# A helical minibinder against a Bacillaceae replicative helicase loader/inhibitor

The surface that the binder covers on its target, a replicative helicase loader/inhibitor from Bacillaceae, is built from two separate stretches of chain. One is a helix with basic residues toward one end and leucines along its face. The other is a short helical turn with the loop residues on either side of it. All structures and outcomes described here are predictions from a model, and none has been checked by experiment.

Target sequence: MNKKQTIEVFKTIRDVFPSFEVTQRKIDLWTSLLKNDNPALVMRNTENHLKNEKFPPAIAHISAPKSYEMEKKAYQLKVKKWEEEARGESSSRKISTIESSKER

Starting binder, 91 residues: MSRKEKLKELFKKLRELMREVLAEFGGKSPDLESVIMYLSKKLKEEDYNPDVIEPLIDFLRDEIEEVEDEEARKKFLRRLERIEREYEKVR

Predicted structure:
């Protein structure tokens, strides 16, 4: 993401939360931390947060993986969760999957 | 220690220092809270992009400069300087 795209995200947030503070410092910080994130996914995560939550997003709520392999892993995790729910198994595996790396 | 493990330790040290600076502000800094959550997410995902470390250091330096207690501010700056030196070795 570049600075212009970060500003677009902030405008989108302010459409729902007019009191969301925007400073040059915040623009620069979020641009730097989201620099390698996919801008379309960041915007989608922002819009999803705004639909579902009653508070403005933090950086963590909108950050997005850039690589195809991370998207593939995220989808595979979602499928696995659906299969567990269909079987009636425990749904508590989300955290362990995020910690996911099998040591080797 | 591998480069990934060194980067992980830098992320942990930054988050720990940020939590202490947040406590000095009475837990009332939305920007610090947001960045602490970001670091927690990156640690959980094992995503240690070195390109974010310098921006995080610059952000934290600016936050520390707002600490009114001079002794606390000096202590935090010394810890940040040690983190910055460790970053220069990994960069």

The binder initially meets this surface with its second and third helices. From helix 2, Ser34, Met37 and Lys41 reach the target segment between Ala58 and Ser63, while Tyr38 lies against target Leu33 and Ile59. From helix 3, Val52, Pro55, Leu56, Phe59 and Glu63 follow the target helix from Leu33 back to Arg25. Each round alters the best design so far, called the incumbent, and is judged against it.

## The two helices facing the target

Round 1 puts serine in place of binder Lys44, and the variant comes out ahead in the prediction. Neither residue keeps a steady contact with the target from this position on helix 2, so the contacts do not explain the gain. Ser44 is carried forward.

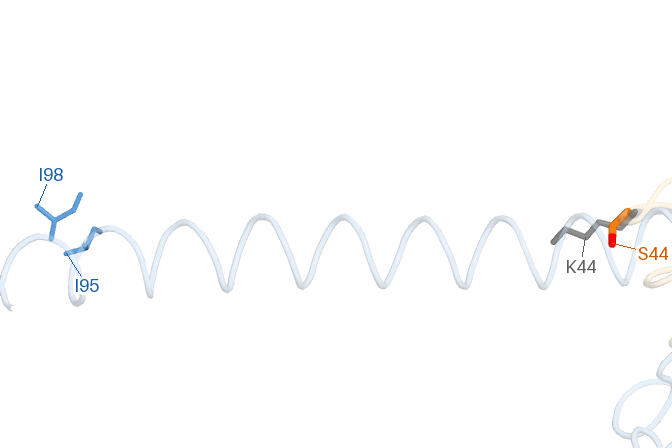
Serine (orange) in place of binder Lys44 (gray), with target Ile95 and Ile98 in blue. The close-ups each come from a single predicted structure, whose polar contacts are dashed; only those that persist from model to model count as bonds in the text.

In round 2, lysine goes in place of Glu63 on binder helix 3, and predicted affinity falls sharply. The glutamate forms a salt bridge with target Arg25, whereas the lysine finds no lasting partner, and binder Phe59 also loses its contact with that arginine. A positive side chain is probably repelled by the guanidinium group. The incumbent keeps Glu63.

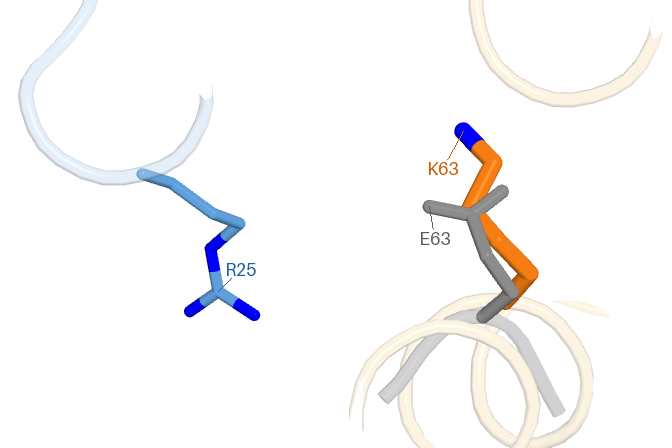
Lysine in place of binder Glu63, shown with target Arg25.

With tyrosine in place of binder Pro55 in round 3, the modelled interaction gets much weaker. The proline, early in helix 3, rests against target Ser32. Tyrosine keeps that contact, reaches target Leu29 and hydrogen bonds to its backbone. Binder Asp31 and Val35 also come to touch Leu29, but Val52 parts from target Leu33. The large ring may disturb the seating of helix 3 by more than the added contacts repay, and the change is dropped.

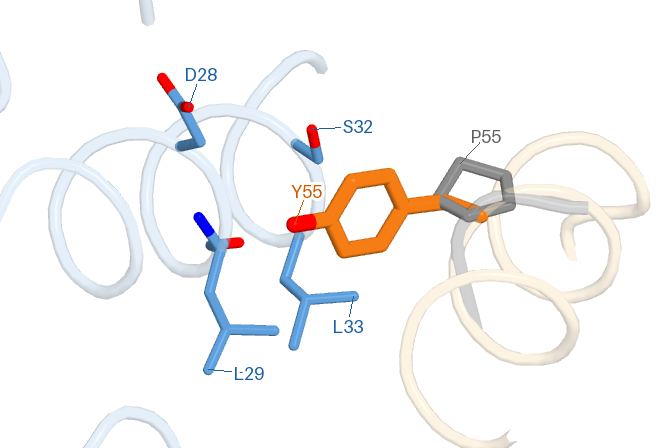
Tyrosine in place of binder Pro55, with the old binder laid onto the new pose beside target Asp28, Leu29, Ser32 and Leu33.

Round 4 tries glutamate in place of Met37 on binder helix 2 and comes out far behind in the prediction. Methionine lies across target Ala58, Ala60 and His61, of which glutamate retains only Ala60. A carboxylate is costly to strip of water, and the small nonpolar side chains here probably offer it little in return. Met37 stays.

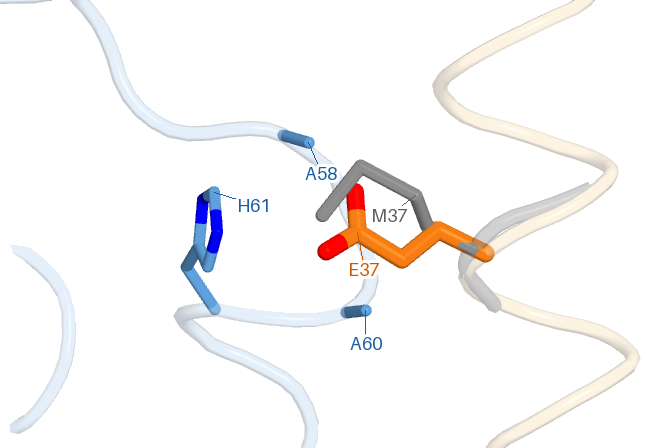
Glutamate in place of binder Met37, with target Ala58, Ala60 and His61.

## The aromatic pair and its neighbours

Round 5 makes two changes to the binder, tryptophan in place of Tyr38 and tryptophan in place of Phe59, and predicted affinity rises. On helix 2, Trp38 sits against target Leu33 and Ile59 as the tyrosine does. On helix 3, Trp59 keeps the phenylalanine's contact with target Leu29 and exchanges packing against Arg25 for a backbone hydrogen bond with that residue. The broader indole rings plausibly cover this aliphatic surface more fully, although the gain cannot be assigned to either one. Both enter the incumbent.

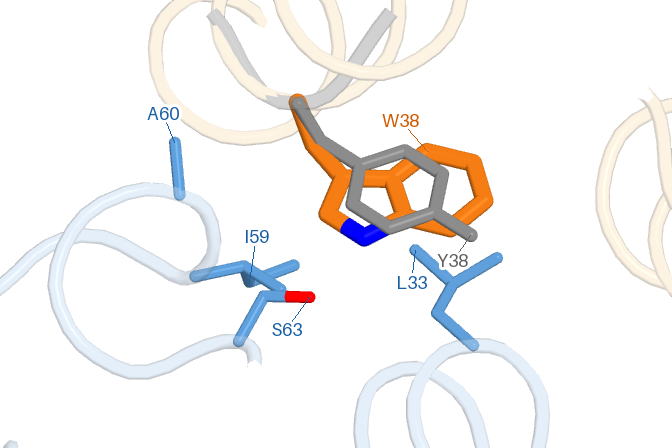
Tryptophan in place of binder Tyr38, with target Leu33, Ile59, Ala60 and Ser63.

Leucine in place of binder Met37, in round 6, leaves predicted affinity about where it was. Leucine touches target Ala60 but gives up Ala58 and His61, and a salt bridge that the incumbent makes between binder Asp62 and target Arg25 disappears. Since leucine and glutamate lose the same local contacts, the penalty in round 4 more likely comes from charge than from reduced packing. The incumbent is unchanged.

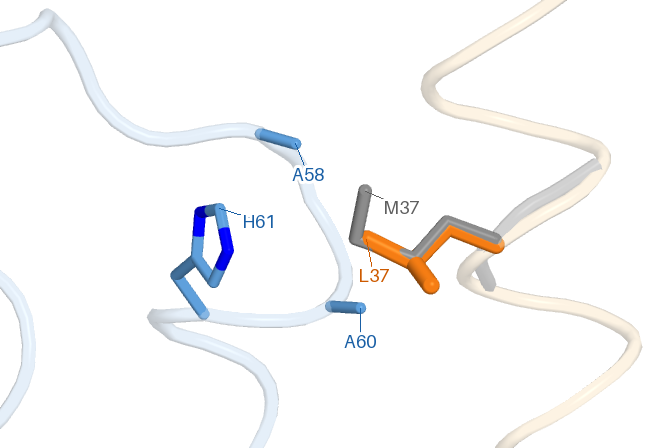
Leucine in place of binder Met37, with target Ala58, Ala60 and His61.

Round 7 sets phenylalanine in place of Asp62 on binder helix 3, and the prediction puts it roughly level with the incumbent. The salt bridge to target Arg25 gives way to packing of the ring against the arginine, and binder Trp59 loses its backbone hydrogen bond there. The binder also shifts, bringing its Lys41 against target Tyr75 and Trp82, and its Ser44 against Trp82. Gains and losses appear to cancel, and Asp62 is retained.

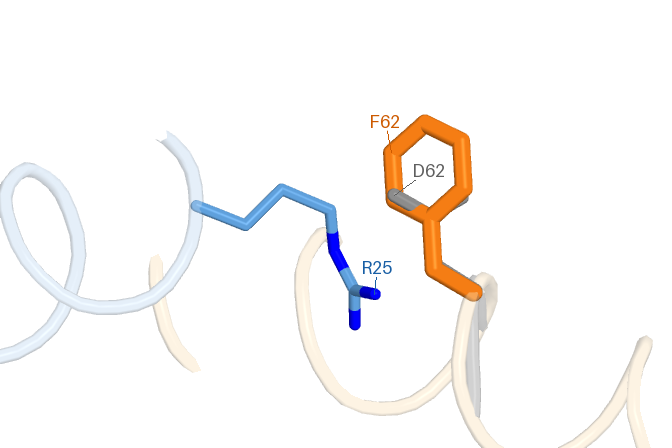
Phenylalanine in place of binder Asp62, with target Arg25 and the old binder superimposed on the new pose.

In round 8, glycine stands in place of Ser34 on binder helix 2, and the modelled interaction gets stronger. Serine touches target Ala58 and hydrogen bonds to the backbone of Ile59, while glycine only grazes Ala58, Ile59 and Ala60. The binder resettles so that its Trp38 gains target Ala60 and its Met37 leaves Ala58, Ala60 and His61. One reading is that removing the side chain lets the tryptophan seat more fully, which outweighs the lost hydrogen bond. Gly34 is carried forward.

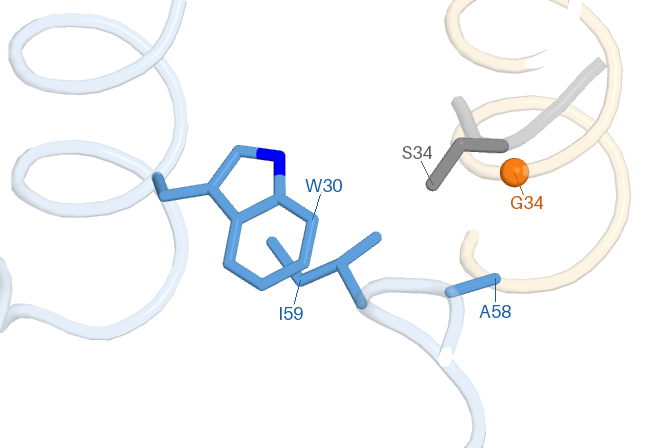
Glycine in place of binder Ser34, with target Trp30, Ala58 and Ile59.

Round 9 introduces glutamine in place of binder Trp59, and predicted affinity falls steeply. Tryptophan covers target Leu29 and makes the backbone hydrogen bond with Arg25. The glutamine variant cannot be placed reliably on the target, so its contacts are unknown. The result suggests that a flexible polar side chain is a poor substitute for an aromatic ring here, and Trp59 remains.

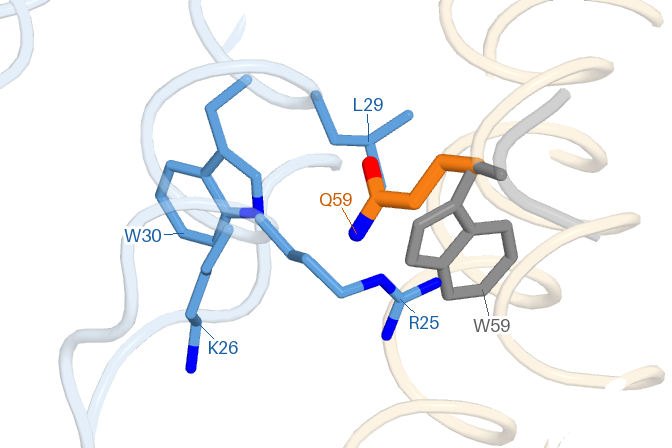
Glutamine in place of binder Trp59, with the variant laid onto the earlier pose beside target Arg25, Lys26, Leu29 and Trp30.

Phenylalanine in place of binder Asp62 returns in round 10, now alongside Gly34, and makes little difference to the prediction. As in round 7, the ring lies against target Arg25 at the expense of the salt bridge and of the backbone hydrogen bond from binder Trp59. Arginine can pair with either a carboxylate or an aromatic face, which may explain the even trade. The change is not adopted.

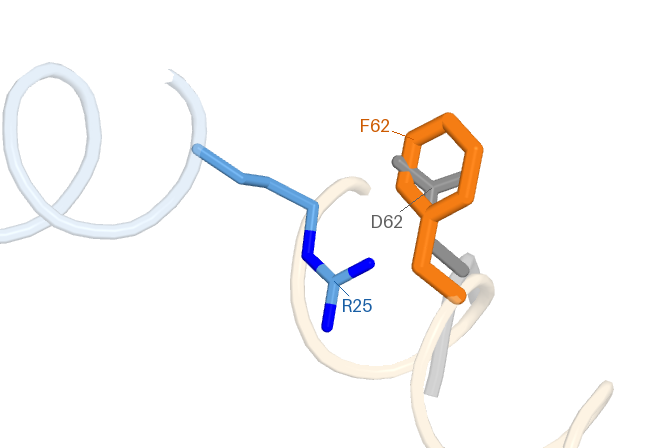
Phenylalanine in place of binder Asp62, shown with target Arg25.

## Along the target from Arg25 to Asn36

Round 11 puts arginine in place of Asn49, in a binder loop, and the modelled interaction is about as strong as before. Asparagine only brushes target Asn36. Arginine lies against it and hydrogen bonds to the backbone of target Ser32 and Leu33, while a shift in pose lets binder Asp62 pack against target Arg25. The new bonds may do little more than replace bonds to water. Asn49 is kept.

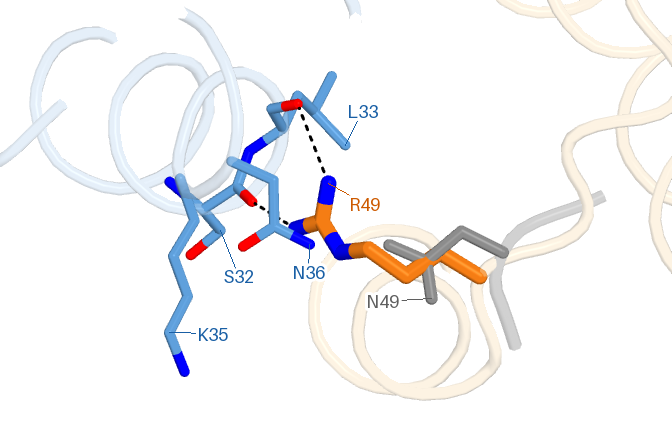
Arginine in place of binder Asn49, with target Ser32, Leu33, Lys35 and Asn36.

With tryptophan in place of binder Asp62 in round 12, predicted affinity holds roughly steady. The indole rests on target Arg25 and the binder moves, so that the arginine loses its salt bridges with binder Asp62 and Glu63 as well as the backbone hydrogen bond with Trp59. Aromatic packing may compensate, and the Glu63 bridge seems dispensable in this setting. The incumbent stands.

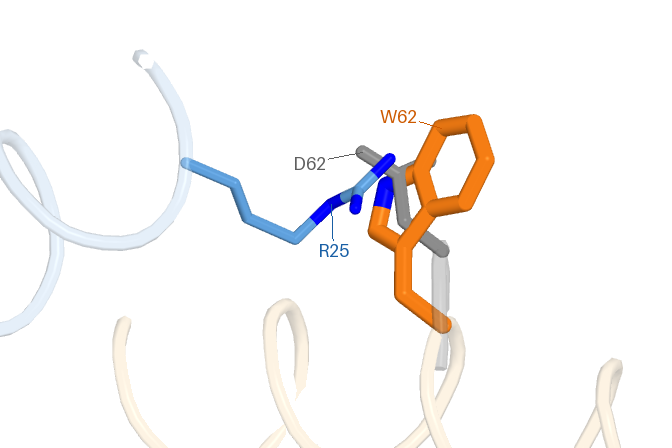
Tryptophan in place of binder Asp62, shown with target Arg25.

Round 13, glutamine in place of binder Pro55, comes out behind in the prediction. Both residues touch target Ser32, and although the pose shifts, the contacts offer no clear cause. Taken with the tyrosine of round 3, the result suggests that compact, rigid proline fits here better than a longer side chain. Pro55 stays.

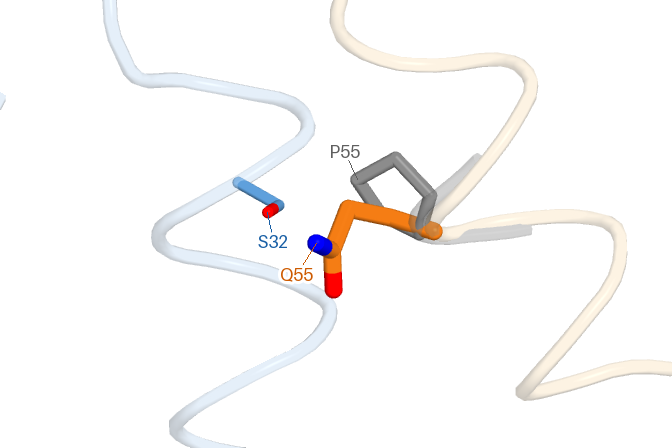
Glutamine in place of binder Pro55, shown with target Ser32.

## The Leu33 and Ile59 patch and its polar borders

In round 14, lysine goes in place of binder Gly34, and the modelled interaction becomes far weaker. Glycine skims target Ala58, Ile59 and Ala60, whereas the lysine variant has no dependable placement from which to read contacts. With glycine ahead of serine and lysine far behind glycine, the likely explanation is a lack of room, perhaps compounded by the charge. Gly34 is retained.

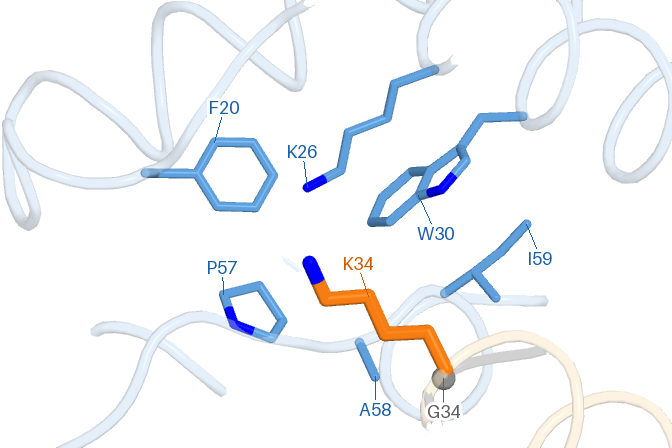
Lysine in place of binder Gly34, with the variant laid onto the earlier pose among target Phe20, Lys26, Trp30, Pro57, Ala58 and Ile59.

Round 15 tries isoleucine in place of Val52 on binder helix 3, and predicted affinity falls. Either side chain lies against target Leu33, so the contacts leave the loss unexplained. The extra carbon may crowd a space that valine already fills. The incumbent keeps Val52.

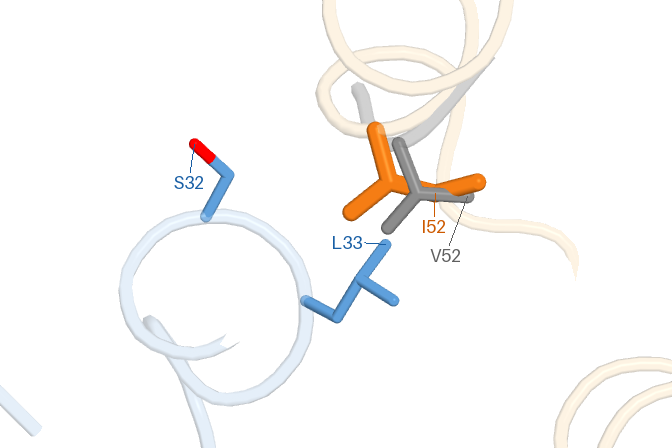
Isoleucine in place of binder Val52, with target Ser32 and Leu33.

Leucine in place of binder Trp38, in round 16, weakens the modelled interaction. Leucine still meets target Leu33 and Ile59 but no longer reaches Ala60. In the shifted pose, binder Val35 touches Leu33, Lys42 hydrogen bonds to its backbone, and Met37 returns to Ala60. However, binder Lys41 loses its bonds to the backbone of target Ala60 and Ser63, and Pro55 leaves target Ser32. The large ring probably helps hold its neighbours in register, and Trp38 remains.

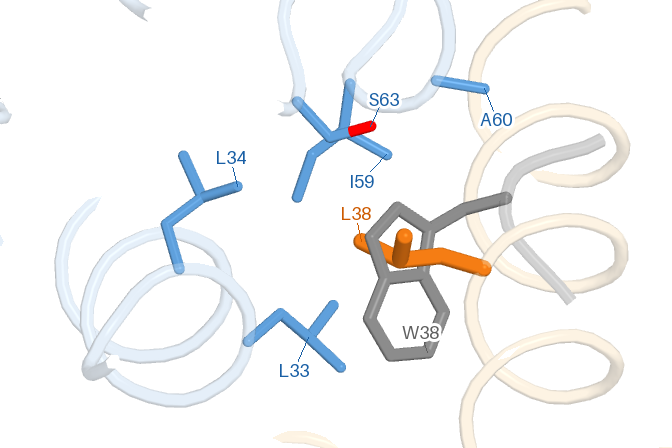
Leucine in place of binder Trp38, with target Leu33, Leu34, Ile59, Ala60 and Ser63.

Round 17 sets arginine in place of binder Glu63 and finishes far behind in the prediction. The salt bridge to target Arg25 vanishes, and the new side chain makes no stable contact. As the binder moves, its Met37 gains target Ala60, but Lys41 loses its bond to the Ala60 backbone and Trp59 its bond with Arg25. Lysine and arginine are both costly here, while losing the bridge in round 12 is tolerated, which points to charge repulsion as the likely cause. Glu63 stays.

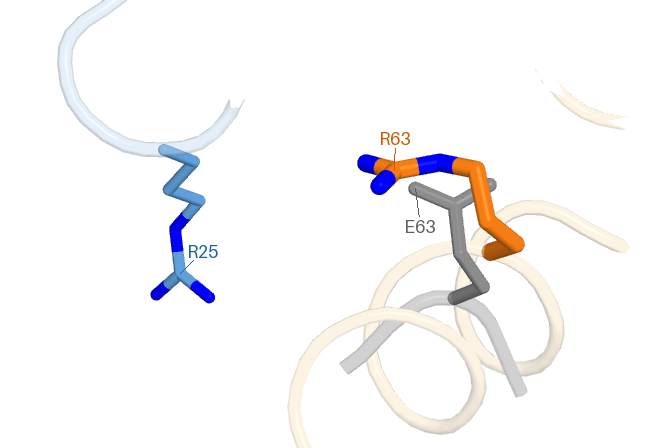
Arginine in place of binder Glu63, shown with target Arg25.

With tyrosine in place of Lys41 on binder helix 2 in round 18, predicted affinity falls. Lysine hydrogen bonds to the backbone of target Ala60 and Ser63 and to the Ser63 side chain. Tyrosine instead lies against target Pro65 and Lys66 in an altered pose. A flexible chain ending in an ammonium group appears better suited to this cluster of oxygen atoms, and Lys41 is kept.

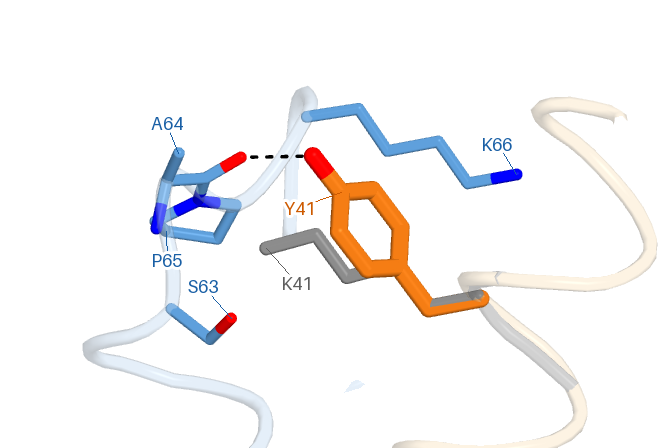
Tyrosine in place of binder Lys41, with the old binder laid onto the new pose beside target Ser63, Ala64, Pro65 and Lys66.

## The interface as a whole

The best design is the incumbent established in round 8, which differs from the start by Gly34, Trp38, Ser44 and Trp59. It comes out far ahead of the starting binder in the prediction, and its interface is modelled with confidence.

Final binder: MSRKEKLKELFKKLRELMREVLAEFGGKSPDLEGVIMWLSKKLSEEDYNPDVIEPLIDWLRDEIEEVEDEEARKKFLRRLERIEREYEKVR

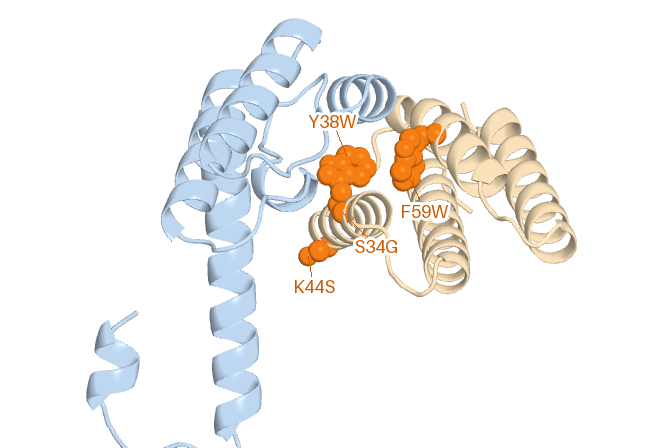
The whole final complex, with the target in pale blue, the binder in pale orange and the side chains that differ from the start as orange spheres.

The predictions favor an interface centred on large aromatic side chains at binder positions 38 and 59, the first over target Leu33, Ile59 and Ala60 and the second over target Leu29. Tryptophans help as a pair, while leucine at 38 costs predicted affinity and glutamine at 59 costs a great deal. Around them, compact residues do best: glycine at 34, valine at 52 and proline at 55. Binder Leu56 also lies against target Leu33, although it is never varied.

At the borders, the predictions favor lysine at binder position 41 to donate hydrogen bonds to target Ala60 and Ser63, and glutamate at binder position 63 to face target Arg25. Position 62 meets the same arginine about equally well with aspartate or an aromatic ring. Binder Asp31 pairs with target Lys26, and Ser44 is preferred to lysine without any steady contact to explain it. The changes to avoid, on these predictions, are a positive charge at binder position 63, a negative charge at 37, loss of either central aromatic ring or of the lysine at 41, and added bulk at 34, 52 or 55, even where the larger side chain makes new contacts.